Interviewer: The target is ribosome-binding factor A from the Parcubacteria group: MSNFRDIKIENRVKELSASFIEREASPSSLITVTRVLMSKDSKKAKIMISVLPKEKENAAYGFIKRNLGEMRKYISSSLKINPIPFLDVEIDEGEKNRQKIDELLNNS

The starting binder is a nanobody, numbered sequentially rather than by an antibody scheme: QVKLEESGGGLVQAGGSLRLSCAASGRTSSIHQYGWFRQTPGKERELVAAILLSRGSTHYADSVKGRFTISRDNAKSTVYLQMNSLKPEDTAVYYCAAVDFRDSKLYWGPGTQVTVSS

A model of the two together, with the target as the first chain:
């Protein structure tokens, strides 16, 4: 089983997708790539994001959704591993809820 | 691990100025964005200003445009918020936030109080 290779690819995709977002996205929101979820057959990868402030969430999601092809090209040029999975993006609802709970508990 | 510490808050008269600092320590090399948020009791944190480090591009809330300036010193891993022409409605706890793409975390400082008296 190639669990080590799959974990290494997930980590690289996470780092490179975050790098792409930092290069291309608007500064009007803080976007965190929290996880990358690989499909069973390793042909697809879902980029999980958290966005602040909440009001900018839909705009950030839409920007990334429209730019998934360019993100894949960026990742492909950096990894030099074929095939690179096809990308999708989703809001990380679990991380969003965790951050809200932390905010309420810290009152900072 | 990244630690953020704000400084520079305090009491100031309306029309005055303050400069906030946010010093980042620890593994700061993969921080790619900073933001300043503010919060008043009973309200959610409001994004005030943000800076993307690779391009230096900035964002400001409409309520502070022309009065506040975010800037950075990469050598010191520090970001600043220059606040001019302060108004009583700028009174809040100001928080620094940072996004690190390597560990995929959003970091917060403990906050610094800014109080603007009329």
């Amino acid at each position: 089983m190639s669990n080590f290779r799959d974990i290494k690819i997930e980590n690289r995709v996470k780092e490179l997708s975050a790098s792409f977002i930092e290069r291309e996205a608007s500064p009007s929101s803080l976007i965190t790539v929290t996880r990358v979820l690989m499909s069973k057959d390793s042909k697809k990868a879902k980029i999980m994001i958290s966005v602040l402030p909440k009001e900018k969430e839909n705009a950030a999601y839409g920007f990334i959704k429209r730019n998934l092809g360019e993100m894949r090209k960026y990742i492909s040029s950096s990894l030099k591993i074929n095939p690179i999975p096809f990308l999708d993006v989703e809001i990380d609802e679990g991380e969003k809820n965790r951050q809200k709970i932390d905010e309420l508990l810290n009152n900072s | 691990q990244v630690k953020l510490e704000e400084s520079g808050g305090g009491l100031v008269q309306a029309g005055g100025s303050l400069r906030l600092s946010c010093a980042a320590s620890g593994r700061t090399s993969s921080i790619h964005q900073y933001g300043w948020f503010r919060q008043t009791p009973g309200k959610e944190r409001e994004l005030v200003a943000a800076i993307l480090l690779s391009r230096g591009s900035t964002h400001y809330a409409d309520s502070v445009k022309g009065r506040f300036t975010i800037s950075r010193d990469n050598a010191k891993s520090t970001v600043y918020l220059q606040m001019n022409s302060l108004k009583p409605e700028d009174t809040a706890v100001y928080y620094c936030a940072a996004v690190d793409f390597r560990d995929s975390k959003l970091y917060w400082g403990p906050g610094t109080q800014v109080t603007v008296s009329s």

Where do they meet?

Designer: The nanobody's three CDR loops and framework cover a target helix bearing Lys14 and Glu22, the loop around Pro27, strands carrying Leu30 and Leu52, and nearby helical residues. All structures and outcomes here are computed, not measured.

Interviewer: What happens with G35N in CDR1 and S104R in CDR3?

Designer: This mutant is predicted to bind far more weakly, with no reliable pose. Gly35 sat just beside target Leu30, while Ser104 hydrogen-bonded to target Val33's backbone. Crowding is plausible, but the replacements' effects are inseparable here.

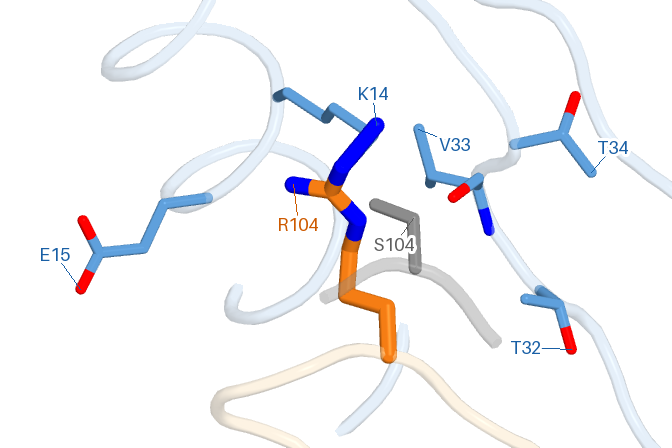
S104R near target Lys14 and Val33, with the old side chain gray, the new orange and target residues blue. Here and below, any dashes link polar atoms that lie close in one sampled model; the text counts only contacts that most of the models share.

Interviewer: And L52Q in CDR2, with S104E?

Designer: The pair is expected to hurt. Gln52 adds hydrogen bonds to the backbone of target Glu22 and Ala25, and Glu104 forms a salt bridge with target Lys14. But the bond to Val33 disappears, as does binder Arg55's to Ala25. New polar contacts may not repay those losses.

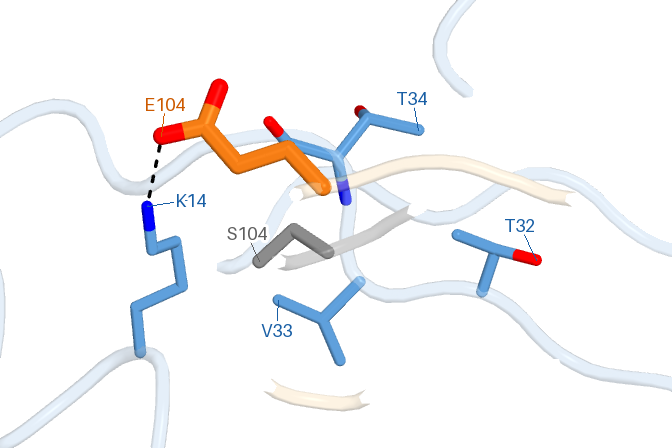
S104E beside target Lys14 and Thr34.

Interviewer: What about S54A in CDR2, with S104N?

Designer: Predicted binding is weaker. Ala54 loses serine's hydrogen bonds to target Glu22, and Asn104 touches target Val33 without bonding to its backbone. Either loss could matter.

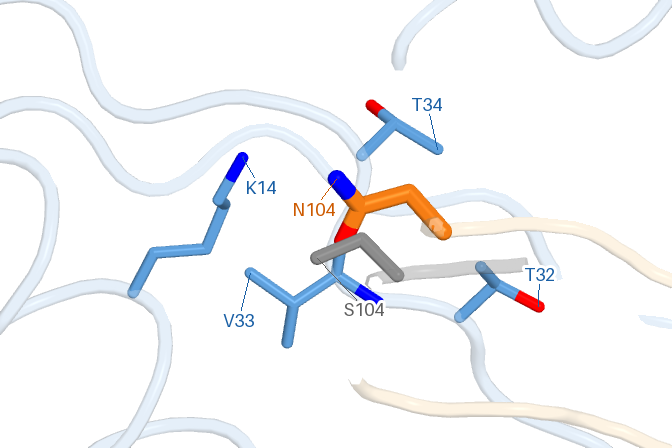
S104N beside target Lys14 and Val33.

Interviewer: How does L52I fare with V99Y in CDR3?

Designer: It is expected to hurt badly, leaving no dependable pose. Binder Leu52 rested against target Glu22 and Pro27, and Val99 against target Leu30. Altered branching or added bulk may spoil the fit.

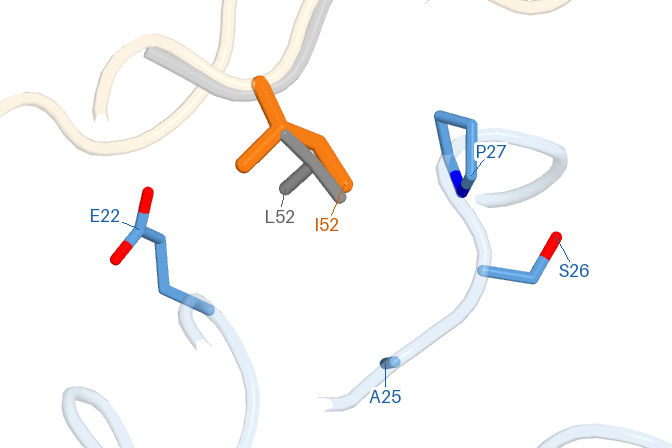
L52I laid onto the earlier pose, near target Glu22 and Pro27.

Interviewer: Take T58V in CDR2 and L106G in CDR3.

Designer: Much weaker binding is predicted, and the placement is uncertain. Thr58 only grazed target Pro27, whereas Leu106 lay against target Leu52. Losing that hydrophobic side chain is the likelier cause, though it isn't isolated.

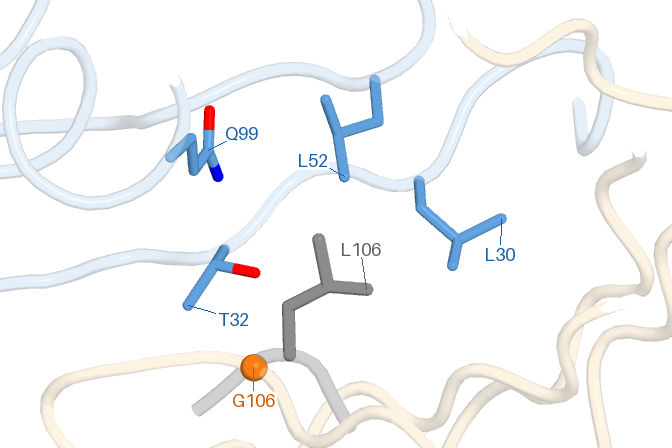
L106G near target Leu30 and Leu52.

Interviewer: What does L52F do alone?

Designer: It is predicted to bind more tightly and becomes the incumbent. Phe52 keeps leucine's contacts with target Glu22 and Pro27 and adds Ala25 and Ser26. The broad ring probably covers this helix-to-loop turn better.

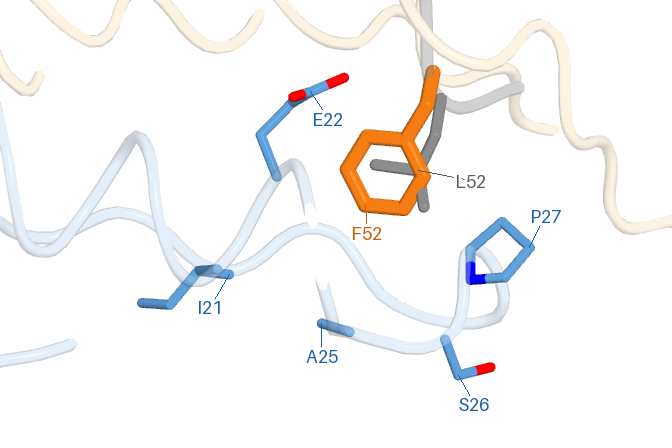
L52F beside target Glu22, Ala25, Ser26 and Pro27.

Interviewer: On that background, S54R with D103A in CDR3?

Designer: These are expected to help, and both carry forward. Arg54 lies against target Glu22, where serine made a hydrogen bond. Asp103 hardly reached target Lys14, and Ala103 has no steady contact. A more positive binder may suit the acidic Glu15 and Glu22, but neither replacement earns sole credit.

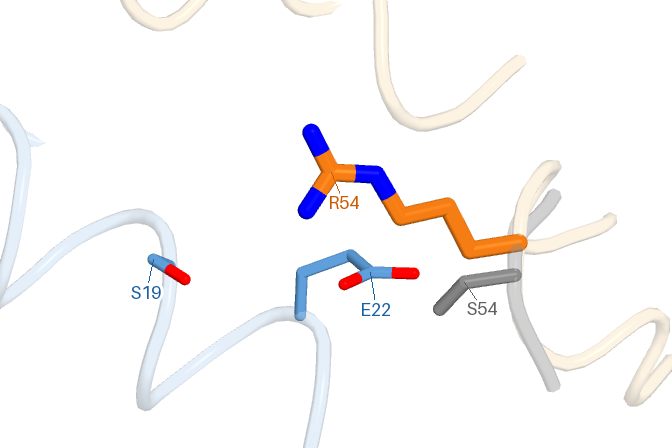
S54R near target Ser19 and Glu22.

Interviewer: What of F101K and S104G, both in CDR3?

Designer: Predicted binding tightens, making this mutant the incumbent. Phe101 lay against target Glu15 and Ala18; Lys101 keeps Glu15, hydrogen-bonds to Ser19 and forms a salt bridge with Glu22. Gly104 gives up serine's bond to target Lys14, whose backbone binder Arg102 now engages. Lysine seems suited to this acidic face, though glycine's flexibility may contribute.

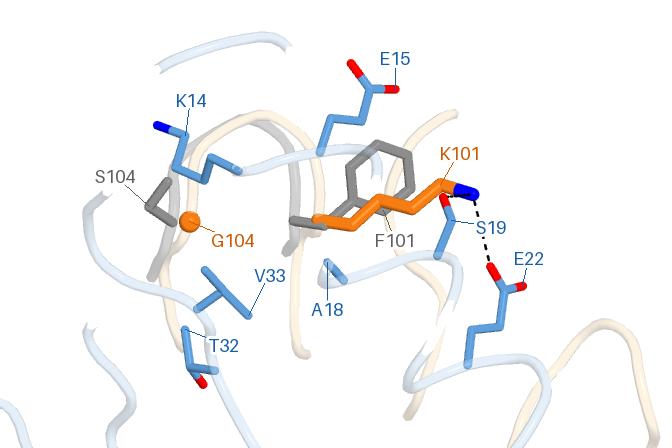
F101K and S104G near target Lys14, Glu15, Ser19 and Glu22.

Interviewer: Suppose Q33E in CDR1 joins R55S in CDR2.

Designer: The mutant is predicted to bind far more weakly, without a convincing pose. Gln33 bonded to the backbone of target Ser29, and Arg55 to that of Glu22, Arg23 and Ala25. Glutamate lacks glutamine's hydrogen-bond donor and serine lacks arginine's reach, so both anchors may be lost.

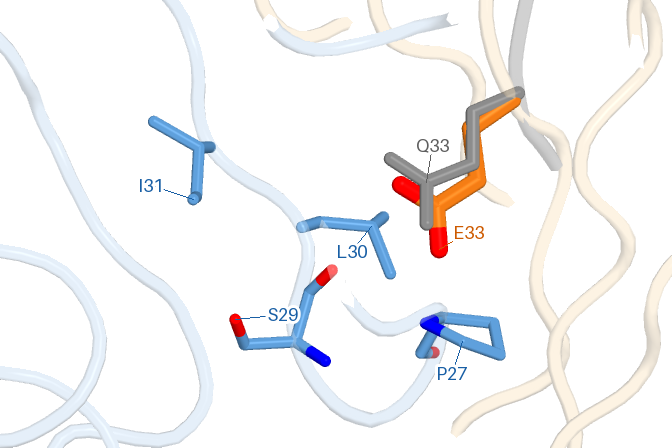
Q33E laid onto the earlier pose, near target Ser29 and Leu30.

Interviewer: And A50G in CDR2, with G104Y?

Designer: That is expected to hurt. Gly50 loses alanine's faint contact with target Leu30. Tyr104 settles against target Lys14 and Thr34, but binder Lys101 and Arg102 lose their hydrogen bonds to Ser19 and Lys14. The ring may displace CDR3.

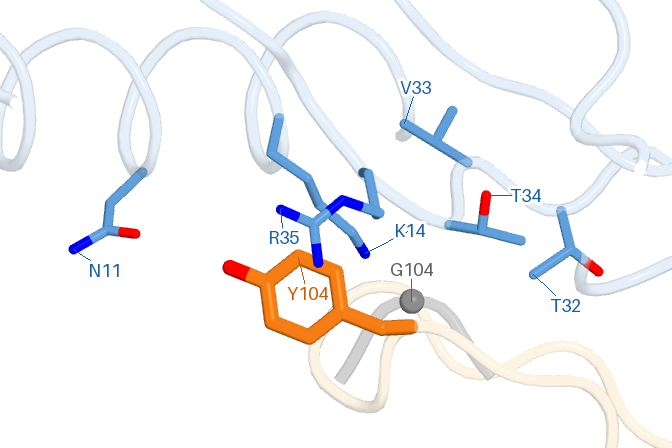
G104Y beside target Lys14 and Thr34.

Interviewer: How about H32F in CDR1?

Designer: Predicted binding is about the same, so the incumbent stays. Phenylalanine rests on target Ala18 and Glu22 as histidine did, suggesting either ring serves.

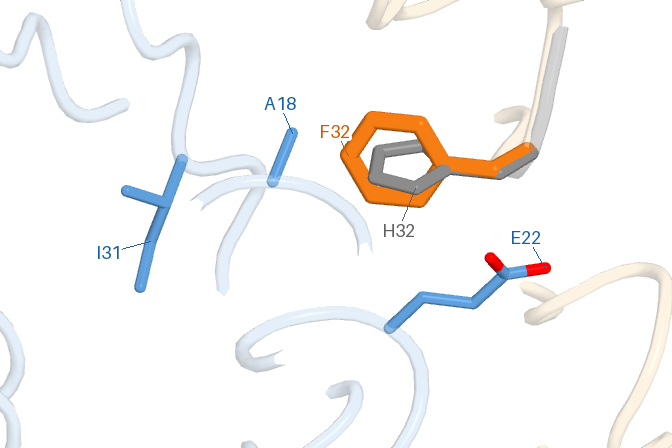
H32F beside target Ala18 and Glu22.

Interviewer: A97V, at the base of CDR3?

Designer: No real change is expected. Valine presses on target Leu30, which alanine only brushed, but binder Phe37 loses its contact there. Packing seems merely redistributed.

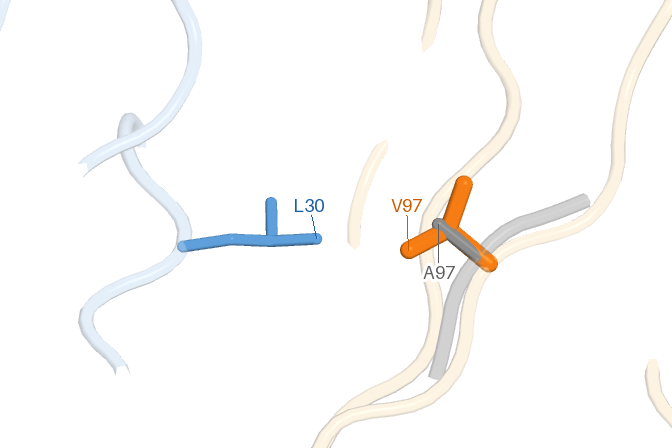
A97V beside target Leu30.

Interviewer: What does S57V bring to CDR2?

Designer: It leaves predicted binding level. Valine makes fuller contact with target Pro27 than serine, while binder Arg54 comes near the similarly charged target Arg23. These effects may cancel.

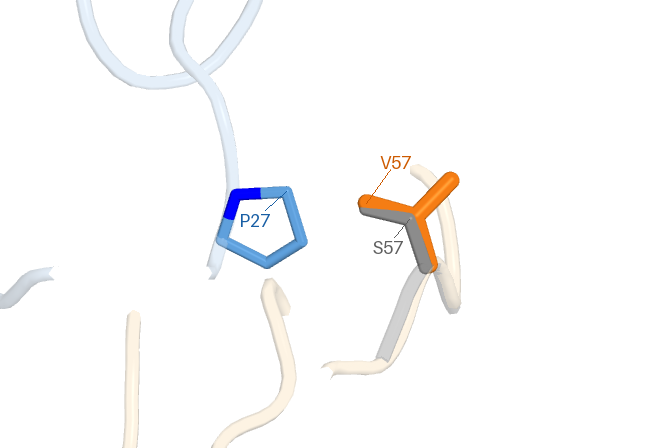
S57V beside target Pro27.

Interviewer: And F52Y?

Designer: It is expected neither to help nor to hurt. Tyrosine keeps target Glu22 and Pro27, loses Ala25, and gains no hydrogen bond to the target. The ring appears to be what counts.

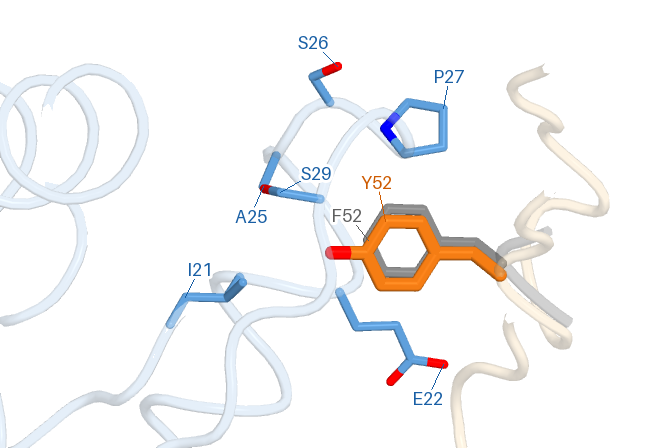
F52Y near target Glu22, Ala25 and Pro27.

Interviewer: What happens with G104R alone?

Designer: The mutant is predicted to bind about as tightly as the incumbent. Glycine skimmed the target; arginine approaches the like-charged target Arg35, while binder Lys101 gains contacts with Lys14 and Ala18. This tolerance casts suspicion on G35N in the earlier pairing, although the background differs.

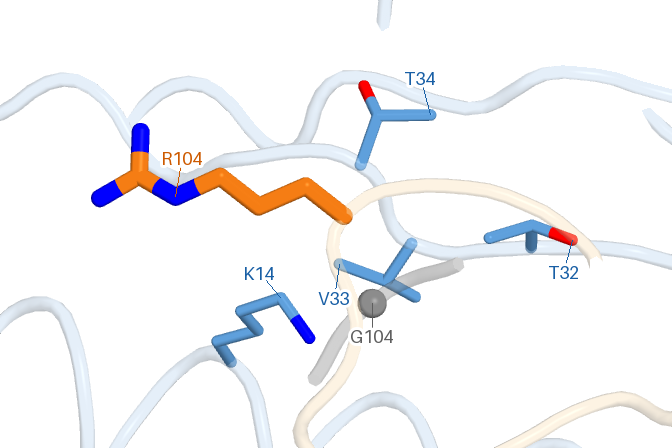
G104R near target Lys14 and Thr34.

Interviewer: Does H32Y change anything?

Designer: Predicted binding holds steady. Tyrosine keeps histidine's contacts and hydrogen-bonds to target Ile31's backbone, but binder Ala103 loses a backbone bond it has by now made to target Lys14, perhaps an even trade.

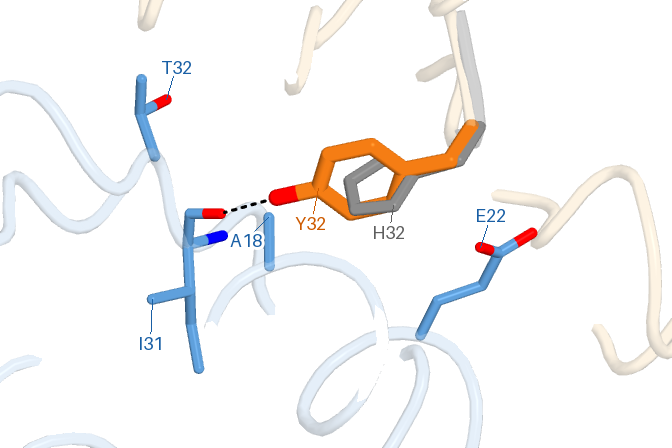
H32Y near target Ala18, Glu22 and Ile31.

Interviewer: What about G35K?

Designer: It is expected to hurt greatly, and no trustworthy pose emerges. Glycine lay close to the hydrophobic target Leu30. Together with the asparagine mutant, this suggests little room for a larger polar side chain.

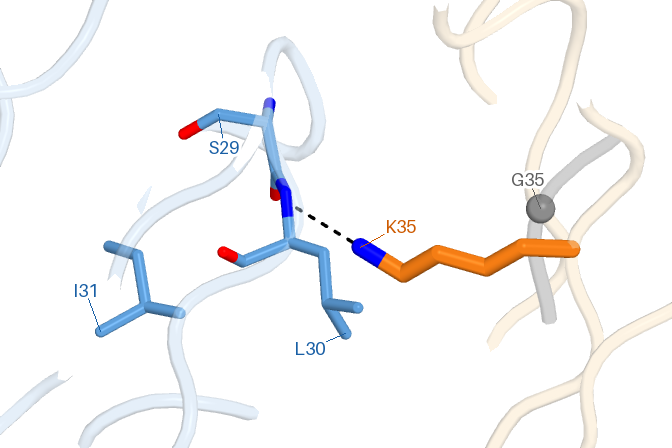
G35K near target Leu30.

Interviewer: And H59L in CDR2, with K101Y?

Designer: This mutant is predicted to bind more weakly. Leu59 retains histidine's contacts with target Pro27 and Ser28. Tyr101 still touches target Glu15 but forfeits the Ser19 hydrogen bond and Glu22 salt bridge. That points to losing lysine, without excluding H59L.

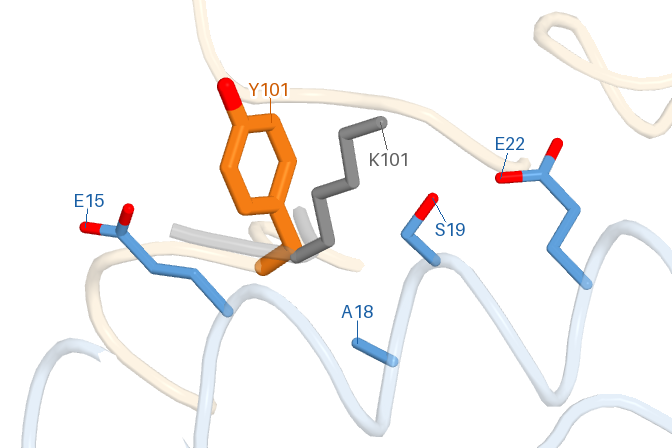
K101Y near target Glu15, Ser19 and Glu22.

Interviewer: How does Q33W do?

Designer: Far weaker binding is predicted, with no credible pose. Glutamine bonded to target Ser29's backbone while lying against Leu30. Tryptophan is probably too bulky and rigid to do both.

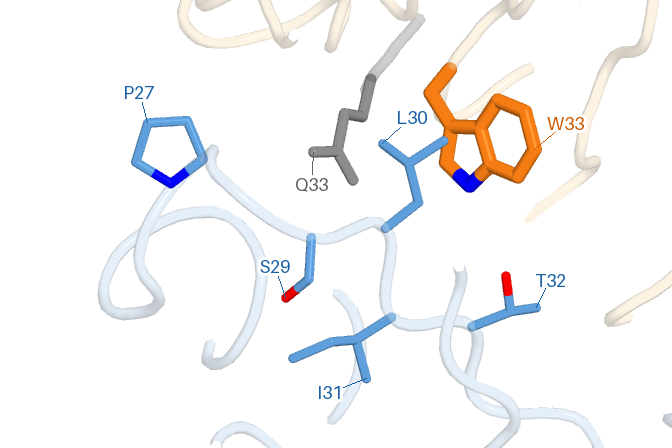
Q33W near target Ser29 and Leu30.

Interviewer: Which design comes out best overall?

Designer: The one carrying L52F, S54R, F101K, D103A and S104G. It is predicted to bind far more tightly than the start, with a confidently modelled interface: QVKLEESGGGLVQAGGSLRLSCAASGRTSSIHQYGWFRQTPGKERELVAAIFLRRGSTHYADSVKGRFTISRDNAKSTVYLQMNSLKPEDTAVYYCAAVDKRAGKLYWGPGTQVTVSS

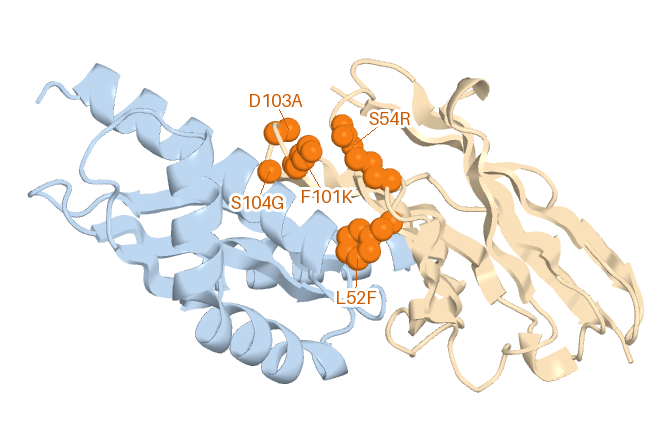
The final complex, with the target pale blue, the binder pale orange and changed side chains as orange spheres.

Interviewer: So what does this target want from a binder?

Designer: The predictions favor positive side chains along its acidic helix. In the final model, binder Arg54 and Lys101 form salt bridges with target Glu22, and Arg102 with Glu15. They also favor an aromatic ring at binder position 52, over target Pro27, and keeping Gln33 and Arg55 as hydrogen-bond donors to the target backbone. Hydrophobic binder residues Phe37, Val99, Leu106 and Trp108 cover target Leu30 and Leu52.

Binder position 32 accepts several rings, position 104 takes glycine or arginine, and extra packing at 57 or 97 brings no predicted gain. The predictions argue against larger polar residues at Gly35 and bulk at Gln33. Less certainly, because those replacements came in pairs, they disfavor enlarging Val99, stripping Arg55 or Leu106 of their reach, and putting tyrosine at 101 or 104.